# Fitting a nanobody to the helical face of a CHCH domain

How do you cover a patch of greasy side chains when charged and polar groups sit right beside it? That was the problem posed by this site on a CHCH domain-containing protein from Hexapoda. Its helices mixed methionines, valines and aromatic rings with lysines, a glutamate and a histidine, and burying a polar group without a partner costs energy.

Here is the target: MSAVEQDPVELMLKKTGCIELHYKVQECIAETGDWRMCQDKVKEFKACMQNYVDQQTKKYANVK

And here is the starting nanobody: EVQLVESGGGLVQPGGSLRLSCAASGFTNDFEVYSWVRQAPGKGLEWVAVILLLNGVTDYVDSVKGRFTISRDNAKKSLYLQMNSLRAEDTAVYYCARMKYIVRTRRFIIDVRGQGTLVTVSS

Predicted starting complex, target first:
């Protein structure tokens, strides 16, 4: 498959500020073979991503 | 193995709307990433929208922001692309794709994609 010129997932994750936590989850999954063995890292990543979502919601509220 | 089937393409006038659907055989975990990509005649693939299933976080190529919305329905195991205010330059075959993370290179690549659905925007 021809690669997309930019990695859109990398771009998205960089915007969130959570890309390093995403890497930690992916490395754990590669080591263990099972994302369920990586729950602490998944929890940290989820919290970071949820903070990003909350910031976007607050941005809309502040516009009013 | 995951299989993706796109539907909902068709002929529409400029300014019109279409909703594309992508039936997946299953979203297997929260950190999977899916995308819509498109290929205009004689052009390469262009990403359009991306969604991380974990929190529903999305992003879009600038040319479609405010007009297109990617979403998902976990119960139906489906992805959607709502396309509004369509323009002639949106004419393309649209593909739903699963993105796979490559640890060695720290990049996402298209792992699985469907057959595509044609969208033609013409008066």
């Amino acid at each position: 498959m021809s690669a997309v010129e930019q990695d859109p997932v990398e771009l998205m994750l960089k915007k969130t500020g959570c890309i390093e936590l995403h890497y930690k989850v992916q490395e754990c999954i590669a080591e263990t073979g099972d994302w369920r063995m990586c729950q602490d890292k998944v929890k940290e990543f989820k919290a970071c991503m949820q903070n990003y979502v909350d910031q976007q919601t607050k941005k809309y509220a502040n516009v009013k | 193995e995951v299989q993706l089937v796109e539907s909902g393409g068709g002929l529409v006038q400029p300014g019109g709307s279409l909703r594309l659907s992508c039936a997946a055989s299953g979203f297997t975990n929260d950190f999977e990433v899916y995308s819509w990509v498109r290929q205009a005649p004689g052009k390469g693939l262009e990403w359009v929208a991306v969604i991380l299933l974990l929190n529903g976080v999305t992003d879009y190529v600038d040319s479609v922001k405010g007009r297109f919305t990617i979403s998902r329905d976990n119960a139906k195991k489906s992805l959607y692309l709502q396309m509004n205010s369509l323009r002639a330059e949106d004419t393309a075959v649209y593909y739903c794709a699963r993105m796979k993370y490559i640890v060695r290179t720290r990049r996402f690549i298209i792992d699985v994609r469907g057959q595509g659905t044609l969208v033609t925007v013409s008066s």

Every structure here was computed, and every effect on binding was judged from those models rather than measured. Residues are numbered sequentially along each chain, with no antibody scheme. Each mutant was made from the running best and compared with it.

## T58→M

In the T58→M mutant, the predicted interaction with the target was preserved. This CDR2 threonine only grazed the target's M12, and methionine did the same despite its longer reach. The starting design remained the running best.

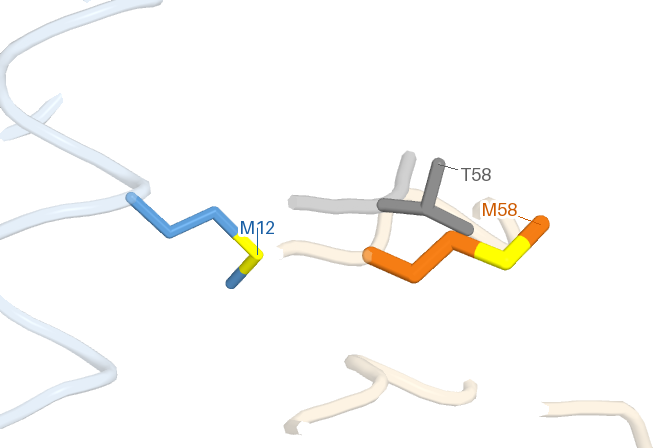
T58→M beside the target's M12, with the old side chain in gray, the new one in orange and the target in blue. The close-ups each come from a single predicted structure, whose polar contacts are dashed; some don't hold up in repeat predictions, and the text doesn't count them.

## V50→I

The verdict from the models on V50→I was probably a neutral change. In CDR2, valine had just brushed the target's P8, V9 and M12, and isoleucine's extra carbon brought it properly against them. Elsewhere, binder V103 reached target A30, while binder N29 left target W35. The closer fit brought no clear advantage, so valine stayed.

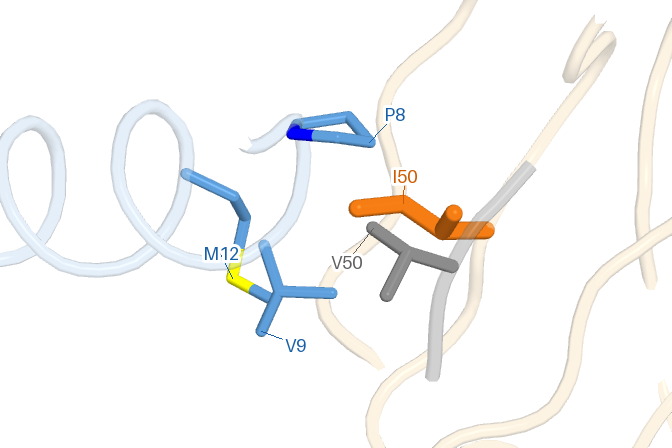
V50→I with the target's P8, V9 and M12.

## V33→F

What V33→F did, basically, was leave predicted binding as it was. This CDR1 valine rested on the target's V9, and phenylalanine extended to M12 and L13 as well. Binder F31, V50 and V103 gained contacts, but N29, L54 and N55 lost some. Perhaps those changes cancelled out, and the mutation was not kept.

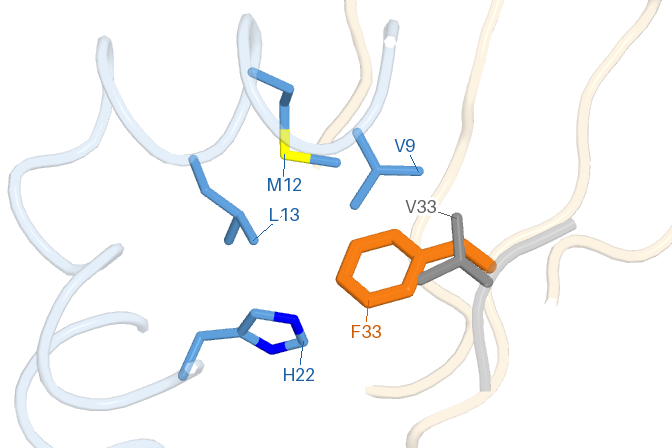
V33→F with the target's V9, M12, L13 and H22.

## N55→P

Here's my read on N55→P: probably no real difference in predicted affinity. Proline lay against the target's M49, just as this CDR2 asparagine had. Binder L54 came away from target F45, and binder N29 from target W35, at no apparent cost. Asparagine stayed.

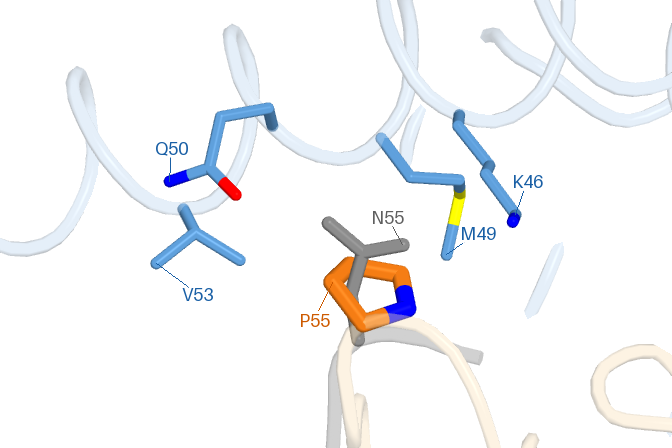
N55→P with the target's K46, M49, Q50 and V53.

## L52→F

When L52→F was assessed, the modelled binder performed like the running best. Leucine in this CDR2 position touched the target's F45, whereas phenylalanine spread across M12, L13, H22, F45 and M49. Binder N29 again lost target W35. The contacts did not explain why so much more coverage earned nothing, and leucine was retained.

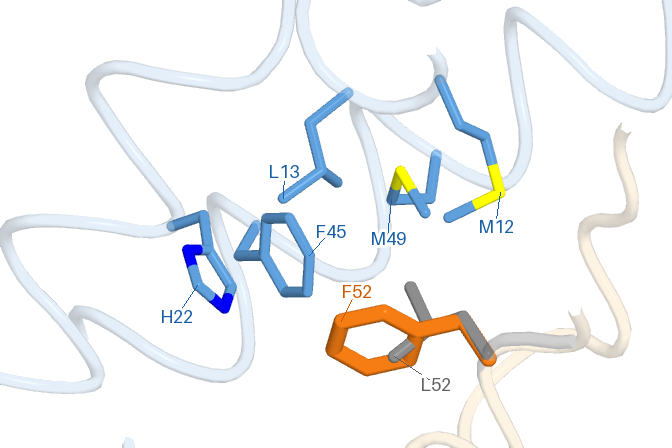
L52→F with the target's M12, L13, H22, F45 and M49.

## R106→H

In the R106→H mutant, the computed interaction held steady. This CDR3 arginine lay against the target's Y23 and formed a salt bridge with E27. Histidine, shorter and mostly uncharged, only skimmed target D7 and E27. I would infer that the bridge contributed little, as often happens when water competes for the charges. The running best was unchanged.

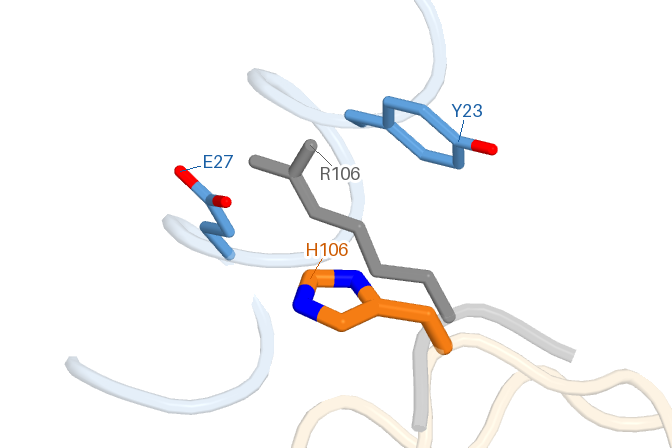
R106→H with the target's Y23 and E27.

## T58→S

The note on T58→S read: probably a better binder, by prediction. Serine kept threonine's hydroxyl and dropped its methyl group, and it still made only glancing contact with the target's M12.

The differences appeared elsewhere. The backbone of binder F31 gained a hydrogen bond to target H22, binder V33 settled against target M12, and binder V50 against target P8, while binder Y101 left H22. Since methionine here had made no difference, a smaller side chain may have let the nanobody seat itself differently, though the local contacts did not show how. This mutant became the running best.

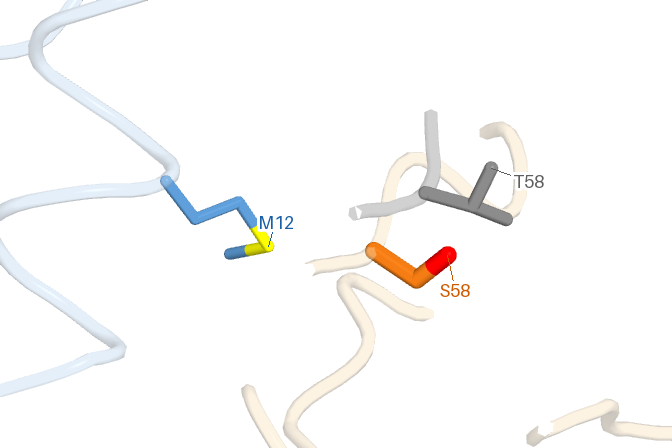
T58→S with the target's M12.

## V33→W

Put simply, V33→W reduced predicted binding. Valine by now sat on the target's V9 and M12. Tryptophan kept those, reached L13 and H22, and hydrogen-bonded to H22. But the backbone of binder F31 lost its own bond to that histidine, and binder V50 lost target P8.

Phenylalanine had been tolerated here, before serine entered at 58. The still larger indole may have disturbed the arrangement that came with that serine. Valine stayed.

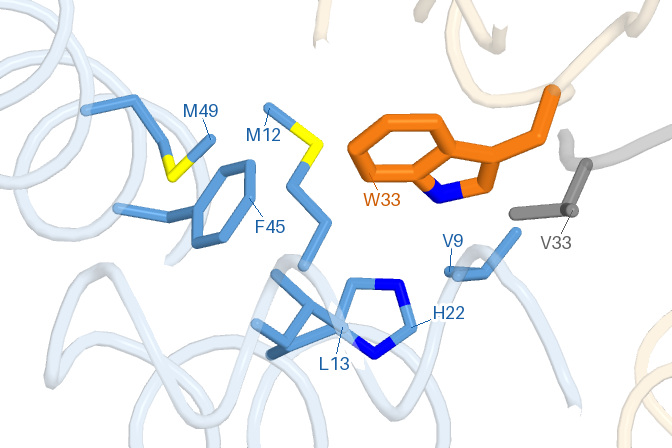
V33→W with the target's V9, M12, L13, H22, F45 and M49.

## F31→V

My reading of F31→V was a probable gain in predicted affinity. This CDR1 phenylalanine had contacted the target's V25, W35, V42, F45 and K46. Valine kept only F45, along with the backbone hydrogen bond to target H22.

Why would touching less be better? The contacts alone did not say. One possibility is that the ring fitted awkwardly between the helices, while a compact side chain let the backbone meet H22 more comfortably. V31 joined S58 in the running best.

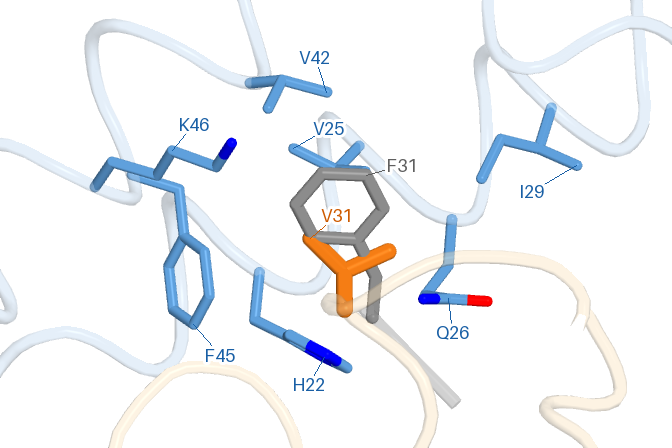
F31→V with the target's H22, V25, Q26, I29, V42, F45 and K46.

## N55→I

On assessment, N55→I was predicted to underperform the running best. Asparagine now touched the target's V53, and isoleucine leaned on M49 instead. Binder L54 and R106 gained some packing, but over in CDR1, D30 lost its salt bridge to target K46, and V31 lost both its backbone bond to target H22 and its contact with target F45.

Proline at 55 had also touched M49 without harm, so I suspect the cost lay in the loosened CDR1. The mutation was dropped.

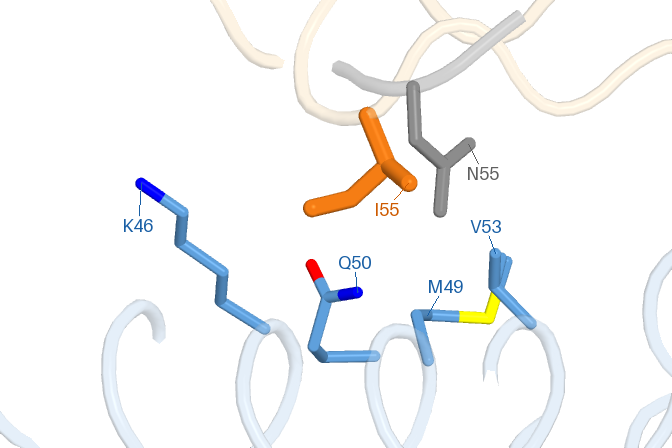
N55→I with the target's K46, M49, Q50 and V53.

## N29→P

With N29→P, the modelled interaction with the target was preserved. The CDR1 asparagine had rested on the target's W35, while proline found no consistent partner. Its neighbours adjusted: binder D30 settled against target V42 and K46, and binder V31 gained a backbone hydrogen bond to target Q26 while leaving F45. The W35 contact seemed replaceable, but the running best kept asparagine.

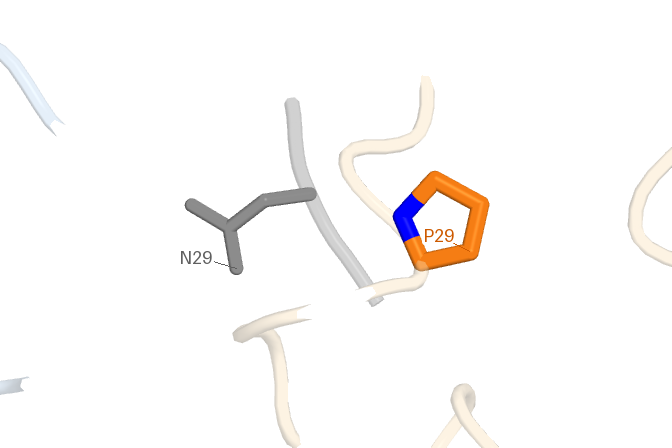
N29→P, with the old binder laid onto the new pose and no target residue near enough to draw.

## Y101→F

I would label Y101→F as probably neutral for predicted binding. With or without its hydroxyl, this CDR3 ring lay against the target's Y23 and Q26, which suggested that the ring itself made the contact. Binder R106 also picked up target Y23. Tyrosine stayed.

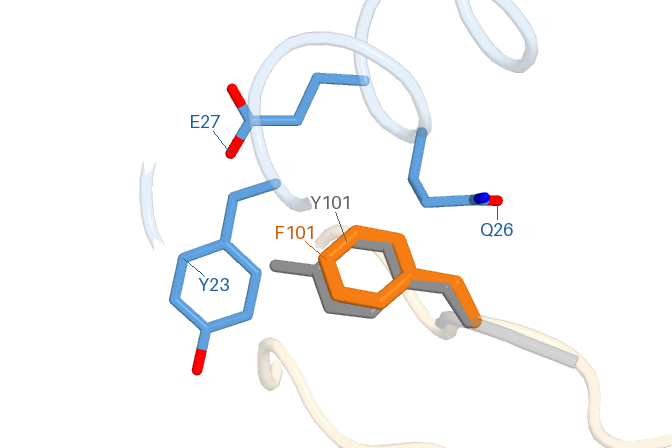
Y101→F with the target's Y23, Q26 and E27.

## L52→I

What L52→I did, in essence, was leave computed binding where it stood. Leucine touched the target's F45 and M49, and its isomer kept F45 while exchanging M49 for M12. Taken with the phenylalanine mutant, this suggested that the patch accepted hydrophobic side chains of several shapes. Leucine remained.

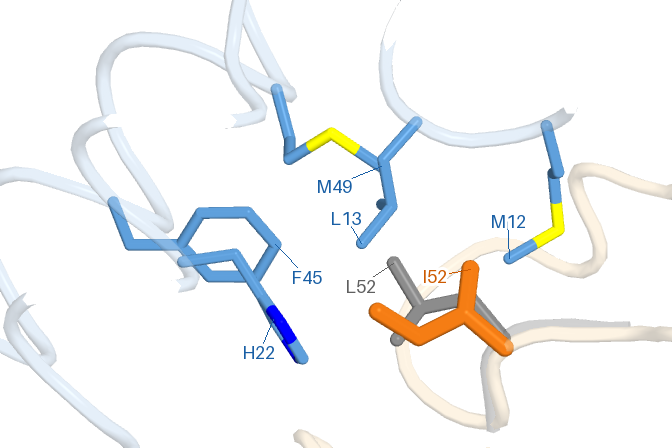
L52→I with the target's M12, L13, H22, F45 and M49.

## R107→K

Here's my take on R107→K: probably no real change in expected affinity. Both side chains gave CDR3 a positive charge, and both made only marginal contact with the target's D7. There was apparently little to gain or lose, and arginine stayed.

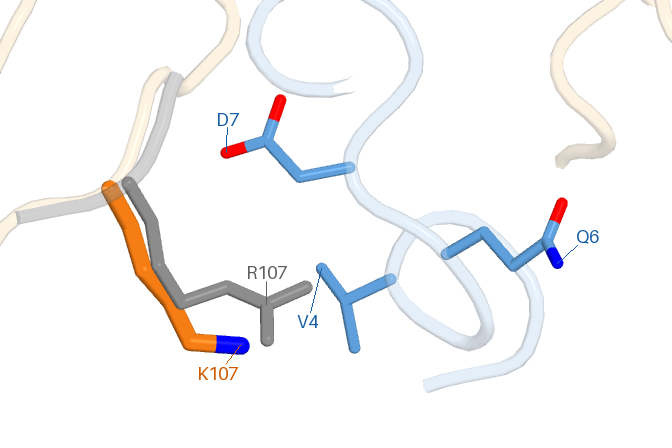
R107→K with the target's V4, Q6 and D7.

## V31→H

Once assessed, V31→H fell short of the running best in predicted binding. Histidine kept the backbone hydrogen bond to the target's H22, but left F45 for V25, I29 and W35. Binder D30 also gained packing against target K46.

Recall that phenylalanine here had also reached V25 and W35, and had also fared worse than valine. That pointed to the bulk of a ring as the shared problem, although histidine's polarity may have added to it. Valine was retained.

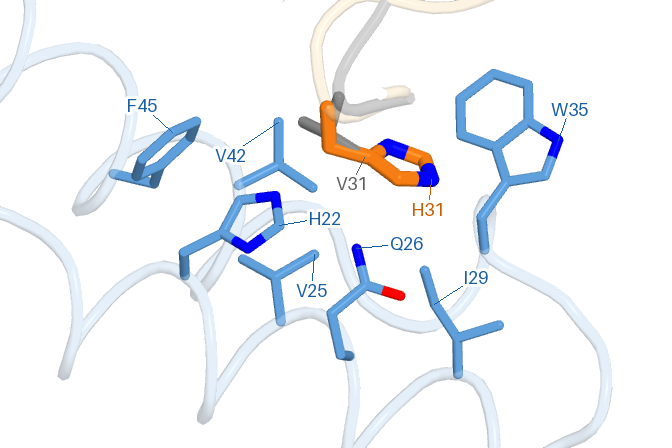
V31→H with the target's H22, V25, Q26, I29, W35, V42 and F45.

## F108→N

In the F108→N mutant, the predicted interaction with the target was strengthened. This CDR3 phenylalanine had lain against the target's D7, V9, H22 and Q26, with a backbone hydrogen bond to D7. Asparagine gave up H22 and Q26, kept the rest, and added a side-chain hydrogen bond to D7.

An amide can donate a hydrogen bond to a carboxylate, which a phenyl ring cannot do. That match with an aspartate in the loop just before the helix plausibly explained the gain, though shedding bulk may also have helped. The mutation was carried forward.

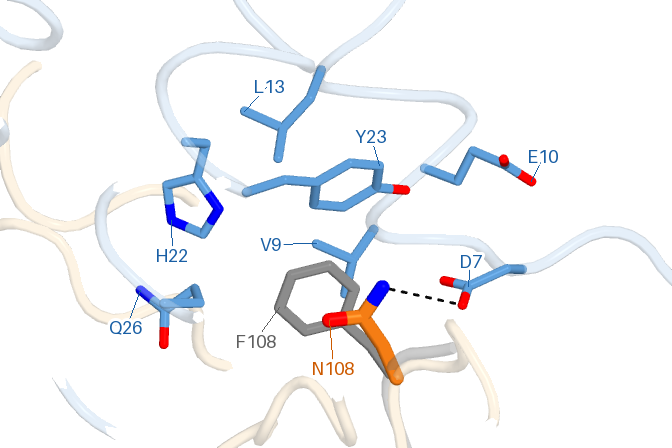
F108→N with the target's D7, V9, E10, L13, H22, Y23 and Q26.

## T58→S, F31→V and F108→N together

The best design overall carried these mutations, each to a smaller side chain. It ranked far above the start in predicted binding, and its interface was modelled with moderate confidence.

Here is its sequence: EVQLVESGGGLVQPGGSLRLSCAASGFTNDVEVYSWVRQAPGKGLEWVAVILLLNGVSDYVDSVKGRFTISRDNAKKSLYLQMNSLRAEDTAVYYCARMKYIVRTRRNIIDVRGQGTLVTVSS

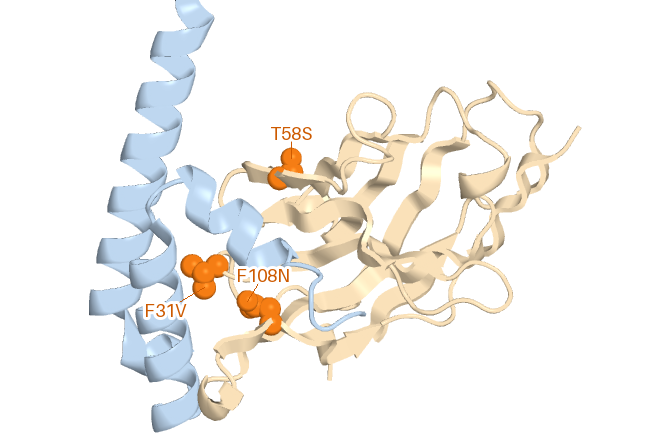
The whole final complex, with the target in pale blue, the binder in pale orange and the side chains that differ from the start as orange spheres.

So what did this target want? The predictions favored a hydrophobic centre, with binder V33, W47, V50 and M99 covering the target's P8, V9 and M12, and binder L52, L54 and V57 covering the region around its F45 and M49. Around that centre they favored polar partners: binder D30 for target K46, binder D59 for target K15, the backbone at binder 31 for target H22, and asparagine at binder 108 for target D7. They preferred a compact valine at binder 31 and serine at 58, and accepted either tyrosine or phenylalanine at 101, against target Y23 and Q26.

They argued against a ring at binder 31, tryptophan at 33 and isoleucine at 55, the latter two accompanied by loss of the backbone bond to target H22. Extra hydrophobic bulk at 33, 50 or 52 bought nothing. On this surface, the predictions favored modestly sized side chains that left the hydrogen bonds to the target's H22 and D7 in place.